The target was a bacterial PIN domain nuclease, from a family best known for cutting RNA. The binder was an antibody Fv, numbered sequentially along VH and along VL.

Target: MKDKVFIDTNIFVYAFLKNKSNRIEFQKNKCARELLKNLSNNNINTISTQVCGEYYSALSKYKIPDKTIQQSLDSILEATKVQAITKNSIIKCLSLKNKYNYSYWDSLILSSALESGSSILYSEDMQNNQIINGHLTIKNPFYEILL

Starting binder: VH: DVQLQESGPSLVKPSQTLSLTCSVTGDAVNSLQYSWIRKFPGNRLEYMGYVFFDGSTNYNPSLKSRISITRDTSKNQYYLDLNSVTTEDTATYYCANSFKGYWGQGTLVTVSA VL: DIVLTQSPATLSVTPGNSVSLSCRASQSVDEDLHWYQQKSHESPRLLIKYADMSESGIPSRFRGRGRGTRFRLSINSVETEDFGMYFCQQDNSFPYTFGGGTKLEIK

Modelled complex:
């Protein structure tokens, strides 16, 4: 077991959604699936209870049958360590929001990633290569796909 | 235009390290997945391994103790090192980003005493 | 490792006729099966990705189909420029693997 990483919601959503009619989205699907395979082989993968809820909500908006969403979420839960959101998580979240000026929900992801002891956060929505509190690096796996 | 170009020795002696460079123009070397693939005499292709956007690597188990793939994003290059070669490593070596369909021209490397 | 078995090994055809090339996987690769053409002294050229998606600039006479363990590449009305080697490749499970190839040659 080596490095601990934190995985944001959109990575799992892209890995699930296979839409051949949208070439950009399909490239993100391939990239996300490959990333998750690599991380499962080489890393301790962490998420938070927020990621679980966001994943369920996102797939529901795509009209995915509920049974299918539950099976997919079960697989994610089996493959990851889940960081619970606590009072301390929220206190730290507000401090990070003030310091880095991300949204509340993105700041809560940062808080959970820091609390989990992760060195890398994989996320589409935050700034690629930004270093948080000197030791958490944000990586956007899709940064070069838009080209 | 995207171009991939392999460079390195065409002849390597057994037990030495084969070292190749891929120079990439028109695309970032940390875009998705850049790989090394080789074609043996007799038309057999082997996927050797890759470096992913985040610098992580994955190597074919048949080569795992002998292969190293590295990159230099400032030069937009990535590299193959294959240790302890034998005549069975004689092949045409390609750099590629197969997700995007980019391939180099290939370079023949002969391993011979 | 996932073994891809291509058949036939050699396919002789008169230009204008249609052919179909087979690729079988030793276990499911879902739709993660790609077709390459390679002519003498050239790099592989991607024709079809993900079983049935034609690459940009590939003539419509090339069609792919399949899912799971059984895949085919069809070439309708073969032209003289189509002769060469054809390989299938999977990227569903690492190590990624190639088939042994089908040589398409003039009859």
């Amino acid at each position: 077991m080596k490095d601990k990483v934190f995985i944001d919601t959109n990575i799992f959503v892209y890995a699930f959604l296979k839409n051949k009619s949208n070439r950009i989205e399909f490239q993100k699907n391939k990239c996300a699936r490959e990333l998750l395979k690599n991380l499962s082989n080489n890393n301790i993968n962490t998420i938070s209870t927020q990621v679980c809820g966001e994943y369920y909500s996102a797939l529901s908006k795509y009209k995915i049958p509920d049974k299918t969403i539950q099976q997919s979420l079960d697989s994610i839960l089996e493959a990851t360590k889940v960081q619970a959101i606590t009072k301390n998580s929220i206190i730290k979240c507000l401090s990070l929001k003030n310091k880095y000026n991300y949204s509340y929900w993105d700041s809560l992801i940062l808080s959970s990633a820091l609390e989990s002891g992760s060195s890398i956060l994989y996320s589409e929505d935050m700034q690629n290569n930004q270093i948080i509190n000197g030791h958490l690096t944000i990586k956007n796996p899709f940064y070069e796909i838009l080209l | 235009d995207v171009q991939l170009q392999e460079s390195g020795p065409s002849l390597v002696k057994p037990s030495q390290t084969l070292s190749l460079t891929c120079s990439v123009t028109g695309d970032a070397v940390n875009s998705l997945q850049y790989s090394w693939i080789r074609k043996f005499p007799g038309n057999r292709l082997e996927y050797m391994g890759y470096v992913f956007f985040d610098g992580s690597t994955n190597y074919n188990p048949s080569l795992k103790s002998r292969i190293s793939i590295t990159r230099d994003t400032s030069k937009n290059q990535y590299y193959l090192d294959l240790n302890s070669v034998t005549t069975e490593d004689t092949a045409t070596y390609y750099c590629a980003n197969s997700f995007k369909g980019y391939w180099g021209q290939g370079t023949l490397v002969t391993v011979s005493a | 490792d996932i073994v891809l078995t291509q058949s036939p090994a050699t396919l002789s055809v008169t230009p204008g006729n249609s052919v179909s090339l087979s690729c079988r996987a030793s276990q499911s690769v879902d739709e993660d099966l790609h077709w390459y053409q390679q002519k003498s002294h050239e790099s592989p050229r991607l024709l079809i990705k993900y079983a049935d998606m034609s690459e940009s600039g590939i003539p419509s006479r090339f069609r792919g189909r399949g899912r799971g363990t059984r895949f085919r590449l069809s070439i309708n009305s073969v032209e003289t420029e189509d002769f060469g080697m054809y390989f299938c490749q999977q990227d569903n499970s690492f190590p990624y693997t190639f088939g042994g190839g089908t040589k398409l040659e003039i009859k």

The site ran from a basic loop (Lys18, Lys20), along a helical face (Phe26, Lys30, Glu34, Leu35, Asn38), to Tyr122 on a strand and the C-terminal stretch around Pro141 and Glu144. Binder residues always carry VH or VL below; the others belong to the target.

All structures and effects on binding were computed, not measured. Each variant was compared with the parent sequence, the best design up to that point, and its mutations were kept only where stated.

## Variant 1

With VL Asp30 to Thr, the binder was predicted to hold the target less firmly. This CDR-L1 aspartate had formed a salt bridge with Lys18, which neutral threonine cannot do. The lost charge may have mattered, although the variant could not be placed reliably.

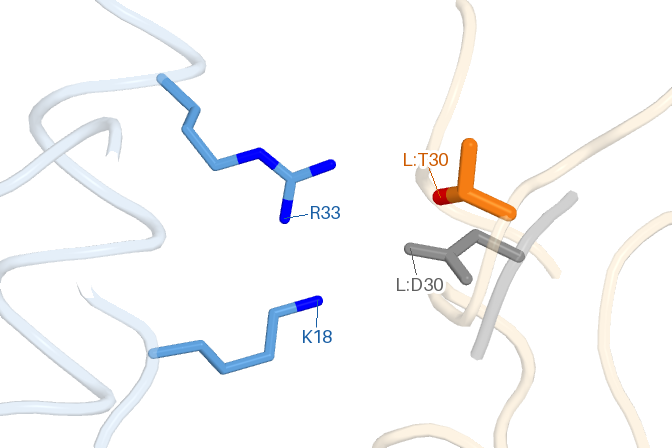
VL Asp30 to Thr near Lys18 and Arg33, with the old side chain gray, the new one orange and target residues blue. Here and below, any dashes link polar atoms that lie close in one sampled model; the discussion ignores those that don't recur across predictions.

## Variant 2

Predicted binding after VH Tyr50 to Leu, VH Asp54 to Trp and VL Asp52 to Trp deteriorated sharply. VH Tyr50 had hydrogen-bonded to Glu34 and Asn38, VH Asp54 to Tyr122, and VL Asp52 had paired with Lys20. All three became largely nonpolar, but no dependable structure emerged to show which mattered.

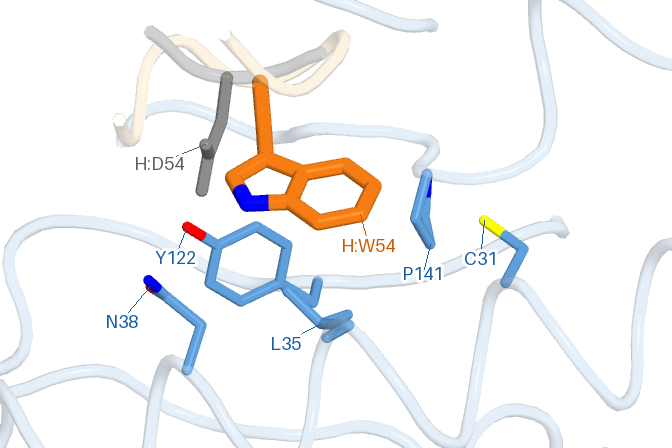
VH Asp54 to Trp near Leu35, Asn38 and Tyr122.

## Variant 3

Given VH Gln33 to Tyr, VH Phe52 to Tyr and VH Phe99 to Tyr, the complex was expected to be much less stable. VH Gln33 had grazed Glu34, VH Phe52 had lain against Cys31, Glu34 and Leu35, and VH Phe99 against Lys30. Added bulk or buried hydroxyls may have been costly, but the new arrangement was uncertain.

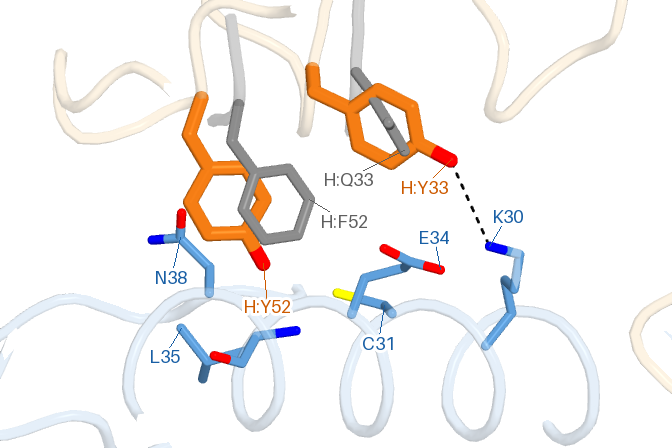
VH Phe52 to Tyr and VH Gln33 to Tyr near Cys31, Glu34 and Leu35.

## Variant 4

With VH Phe52 to Asp alone, the modelled binder held the target far less firmly. Its placement was unreliable, but the chemistry suggests a cause: a CDR-H2 ring covering Cys31 and Leu35 gave way to a small negative group beside acidic Glu34.

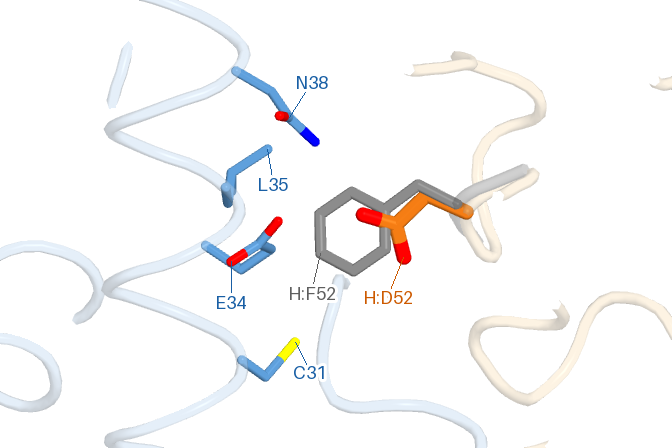
VH Phe52 to Asp, laid onto the parent's pose, near Cys31, Glu34 and Leu35.

## Variant 5

Binding after VL Met53 to Trp was predicted to improve greatly. The CDR-L2 methionine had rested on Lys20 and Phe26; tryptophan kept both and reached Arg23. A broad indole probably suited this mix of an aromatic ring and long basic side chains. Elsewhere, VL Asp32 gained a salt bridge with Lys30, while VL Glu31 lost one with Lys20. This variant became the parent sequence.

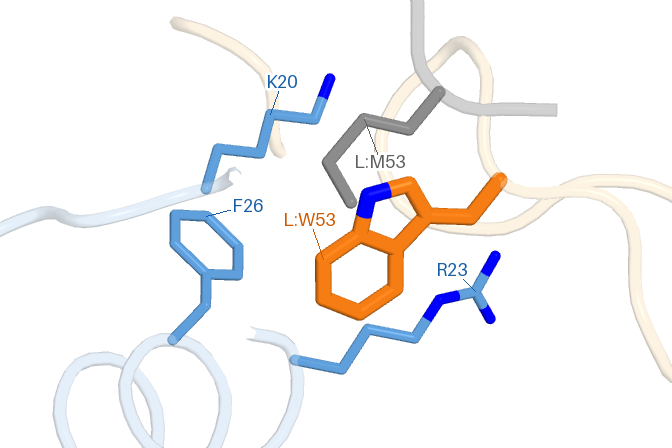
VL Met53 to Trp near Lys20, Arg23 and Phe26.

## Variant 6

Once VL Trp53 was changed to Gln, the computed complex was much less stable. Glutamine is polar and offers little flat surface to Lys20, Arg23 and Phe26. That fits a need for broad packing here, though no trustworthy pose was obtained.

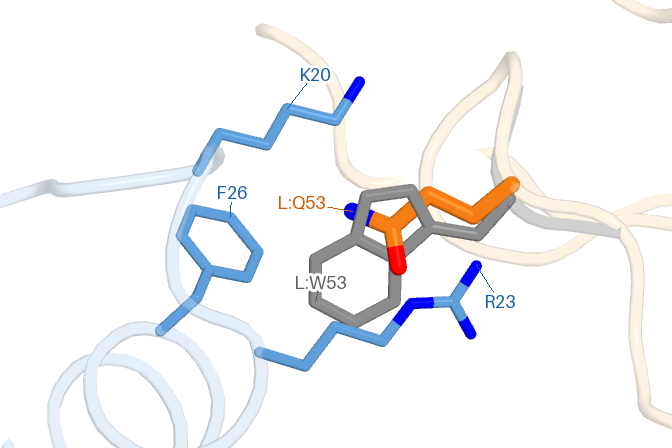
VL Trp53 to Gln, laid onto the parent's pose, near Lys20, Arg23 and Phe26.

## Variant 7

With VH Phe53 to His, VH Phe99 to Tyr and VL Tyr96 to His, the predicted hold was far weaker. VH His53 kept Tyr122 but lost Leu35 and Pro141. VH Tyr99 left Lys30 and Cys31 and only brushed Glu34, while VL His96 lacked the tyrosine's hydrogen bond to Glu34. Each loss could have contributed.

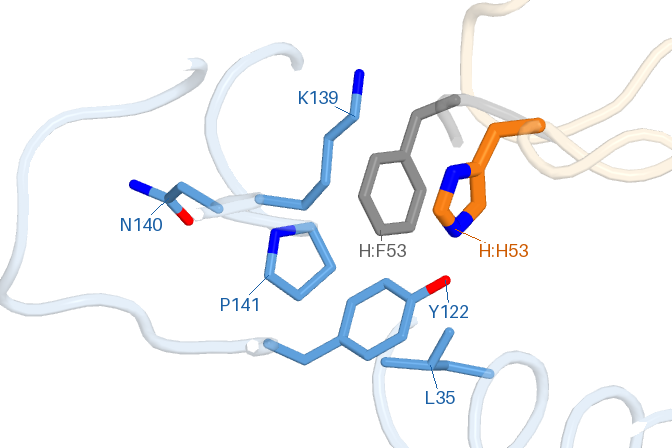
VH Phe53 to His near Leu35, Tyr122 and Pro141.

## Variant 8

Modelled binding after VH Phe99 to Leu, VL Asp30 to Glu and VL Trp53 to Phe fell steeply. VH Leu99 retained Lys30 but not Cys31. VL Glu30 missed the Lys18 salt bridge despite keeping the charge, and VL Phe53 rested only on Lys20, giving up Arg23 and Phe26. Together, these seemingly conservative mutations thinned the interface.

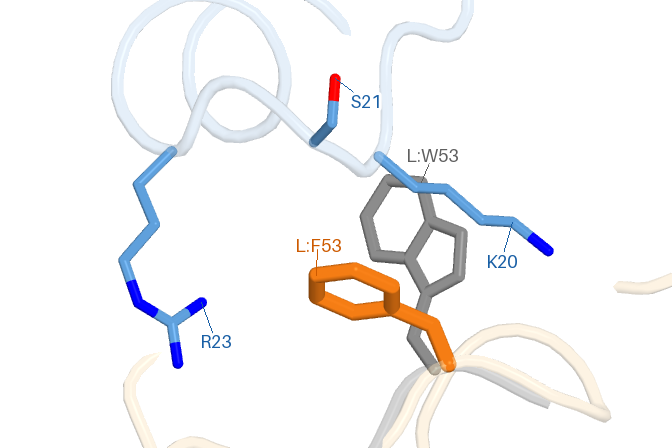
VL Trp53 to Phe near Lys20, Ser21 and Arg23, with the parent laid onto the new pose.

## Variant 9

Given VH Leu32 to Pro, VL Glu31 to Asp and VL Asp32 to Thr, the complex was expected to be far less stable. VH Leu32 had touched Ile145, VL Glu31 had paired with Lys18, and VL Asp32 with Lys30 and Arg33. Constraining CDR-H1, shortening one acid or removing the other might have been responsible; the structure was too uncertain to tell.

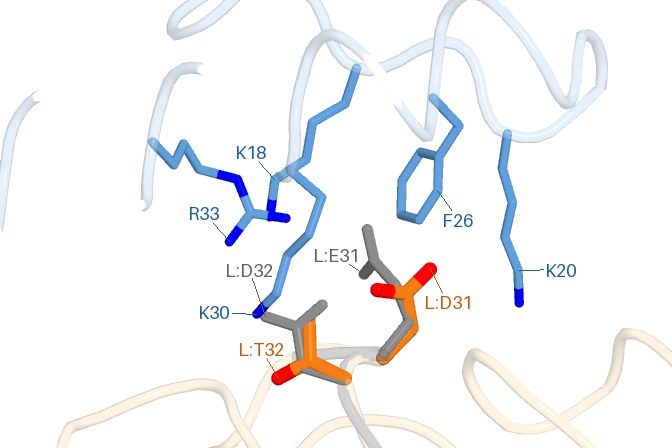
VL Glu31 to Asp and VL Asp32 to Thr, laid onto the parent's pose, near Lys18, Lys30 and Arg33.

## Variant 10

With VH Ser56 to Leu, the binder was predicted to hold the target about as firmly. Serine's hydrogen bond to Asn38 disappeared, and leucine only skimmed Asn38, Leu39, Asn43 and Tyr122. VH Tyr50 regained its own bond to Asn38, perhaps compensating. The parent sequence stayed unchanged.

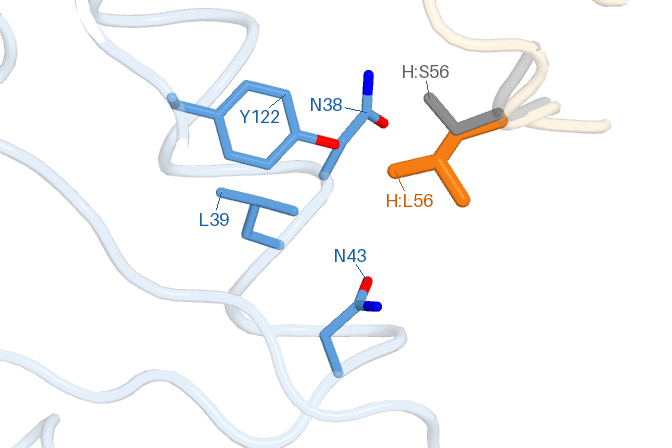
VH Ser56 to Leu near Asn38, Leu39, Asn43 and Tyr122.

## Variant 11

Computed binding after VL Asp32 to Asn, VL Tyr50 to Trp and VL Asp52 to Gln deteriorated greatly. The acids had paired with Lys30, Arg33 and Lys20, and the tyrosine had lain on Phe26 and Lys30. Neutral amides cannot form salt bridges, but without a reliable pose, crowding by the larger ring was also possible.

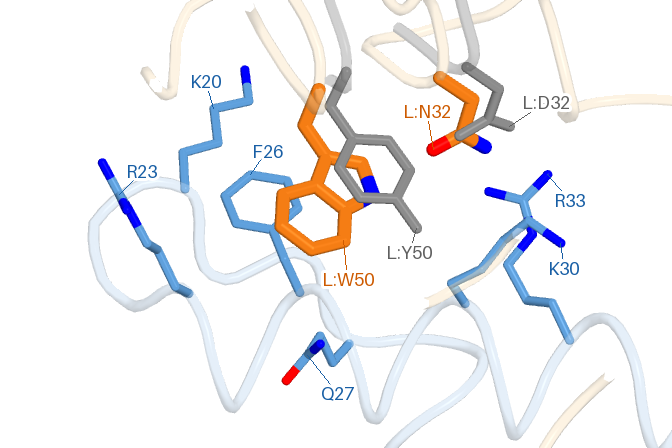
VL Tyr50 to Trp and VL Asp32 to Asn near Phe26, Lys30 and Arg33.

## Variant 12

With VH Ser31 to Ala, VH Tyr50 to Asn and VH Ser56 to Gly, the modelled complex was more stable. All three smaller residues did less: VH Ala31 loosened contact with Glu144, VH Asn50 no longer bonded to Glu34, and VH Gly56 gave up the bond to Asn38. The benefit may have come from neighbours resettling, since VH Asn30 now met Tyr143, VH Phe52 met Asn38, and VH Leu32 made a backbone hydrogen bond with Glu144. All three mutations entered the parent sequence.

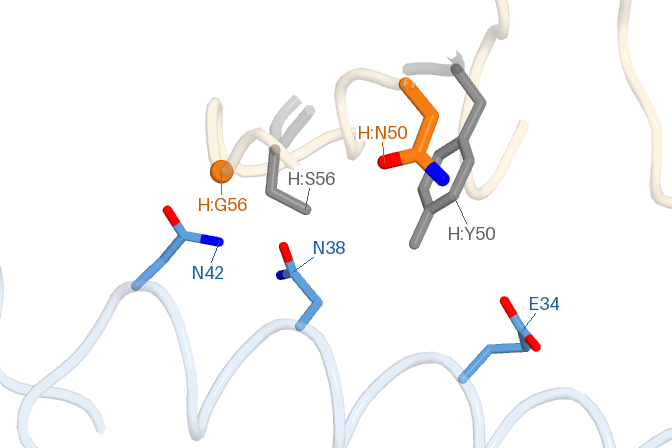
VH Ser56 to Gly and VH Tyr50 to Asn near Glu34, Asn38 and Asn42.

## Variant 13

With VH Asp54 to Tyr, the binder was expected to hold the target much less firmly. The ring lay against Leu35 and Tyr122, but the aspartate's hydrogen bond to Tyr122 was gone, as was one from VH Asn58 to Asn38. This CDR-H2 position seemed to need a compact polar group more than added surface.

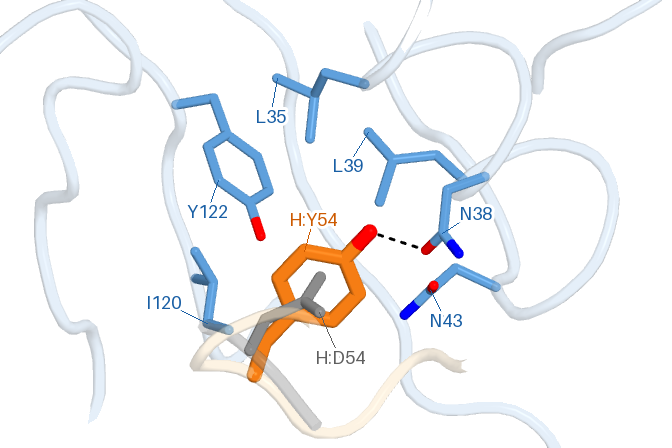
VH Asp54 to Tyr near Leu35, Asn38 and Tyr122.

## Variant 14

Predicted binding after VL Asp91 to Val improved. This CDR-L3 aspartate had formed a salt bridge with Lys30 but also sat close to negatively charged Glu34. Valine made no lasting contact, so relieving that repulsion may have outweighed losing the bridge. The interface also shifted: VH Leu32 reached Tyr122, VH Asp54 engaged Asp3 and Val5, and VL Asp30 released Lys18. The mutation joined the parent sequence.

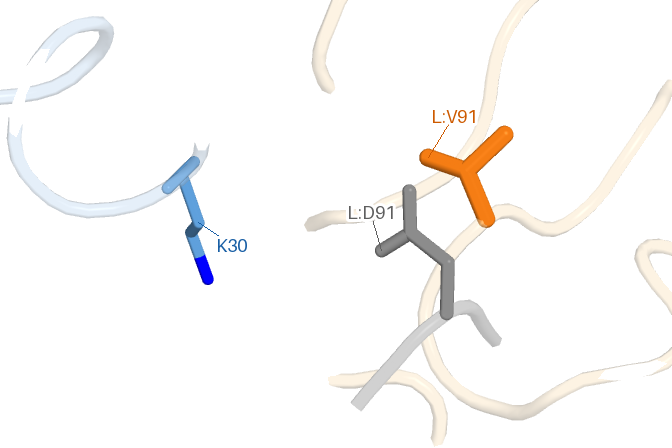
VL Asp91 to Val near Lys30.

## Variant 15

Given VL Asp32 to Lys, the computed complex was much less stable. The mutation put a positive charge where aspartate had paired with Lys30. Repulsion is the likely explanation, although the variant had no well-defined position on the target.

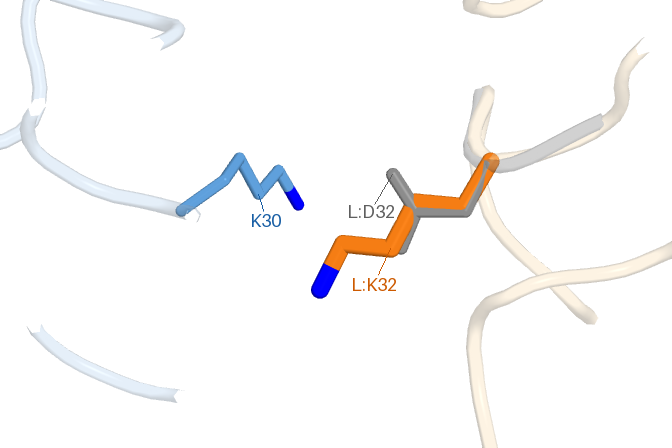
VL Asp32 to Lys, laid onto the parent's pose, near Lys30.

## Variant 16

With VH Leu32 to Phe, VH Gly55 to Leu and VL Tyr50 to Asn, the predicted hold weakened greatly. VH Phe32 kept Pro141 but traded Leu35 and Tyr122 for Cys31, Glu34 and Glu144, while VH Phe53 moved off Ile120 and Thr137. VH Leu55 lost the glycine's faint contact with Met1 and Lys2, and VL Asn50 kept Phe26 but no longer rested on Lys30. No single cause could be isolated.

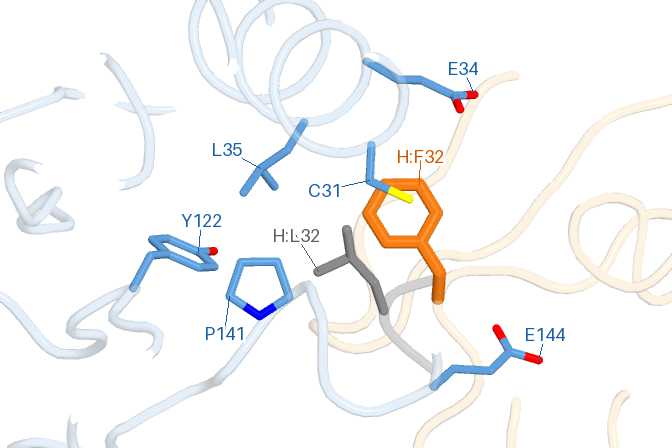
VH Leu32 to Phe near Cys31, Leu35, Tyr122 and Pro141.

## What this target wants from a binder

Variant 14 was the best overall, with a confidently modelled interface and far better predicted binding than the start. It carried VH Ala31, VH Asn50, VH Gly56, VL Trp53 and VL Val91.

Final binder: VH: DVQLQESGPSLVKPSQTLSLTCSVTGDAVNALQYSWIRKFPGNRLEYMGNVFFDGGTNYNPSLKSRISITRDTSKNQYYLDLNSVTTEDTATYYCANSFKGYWGQGTLVTVSA VL: DIVLTQSPATLSVTPGNSVSLSCRASQSVDEDLHWYQQKSHESPRLLIKYADWSESGIPSRFRGRGRGTRFRLSINSVETEDFGMYFCQQVNSFPYTFGGGTKLEIK

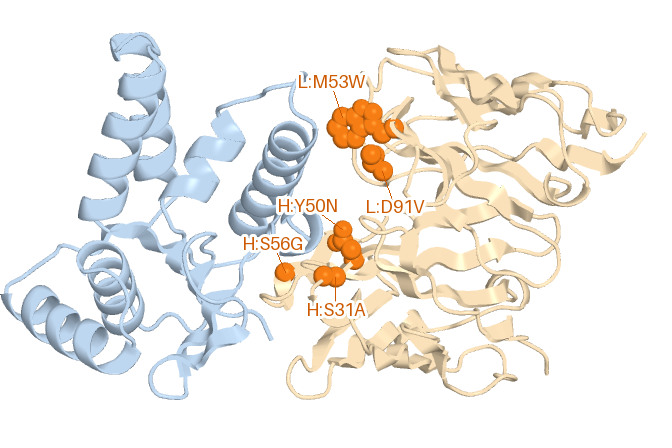
The final complex, with the target pale blue, the binder pale orange and side chains that differ from the start as orange spheres.

On VL, the predictions favored a broad aromatic, tryptophan, at position 53 over Arg23 and Phe26, and an acid at position 32 facing Lys30. VL Glu31 also paired with the lysines, VL Tyr50 covered Phe26 and Lys30, and VL Tyr96 bonded to Glu34, though none of these was tested alone.

On VH, they favored a nonpolar ring at position 52 against Leu35 and a compact hydrogen-bonding residue at position 54 beside Tyr122. VH Leu32, VH Phe53 and VH Phe99 supplied further hydrophobic packing, and smaller residues at VH 31, 50 and 56 helped as a set.

The predictions argued against acids near Glu34 (VH 52, VL 91), a positive charge facing Lys30, glutamine at VL 53 and bulky rings at VH 54.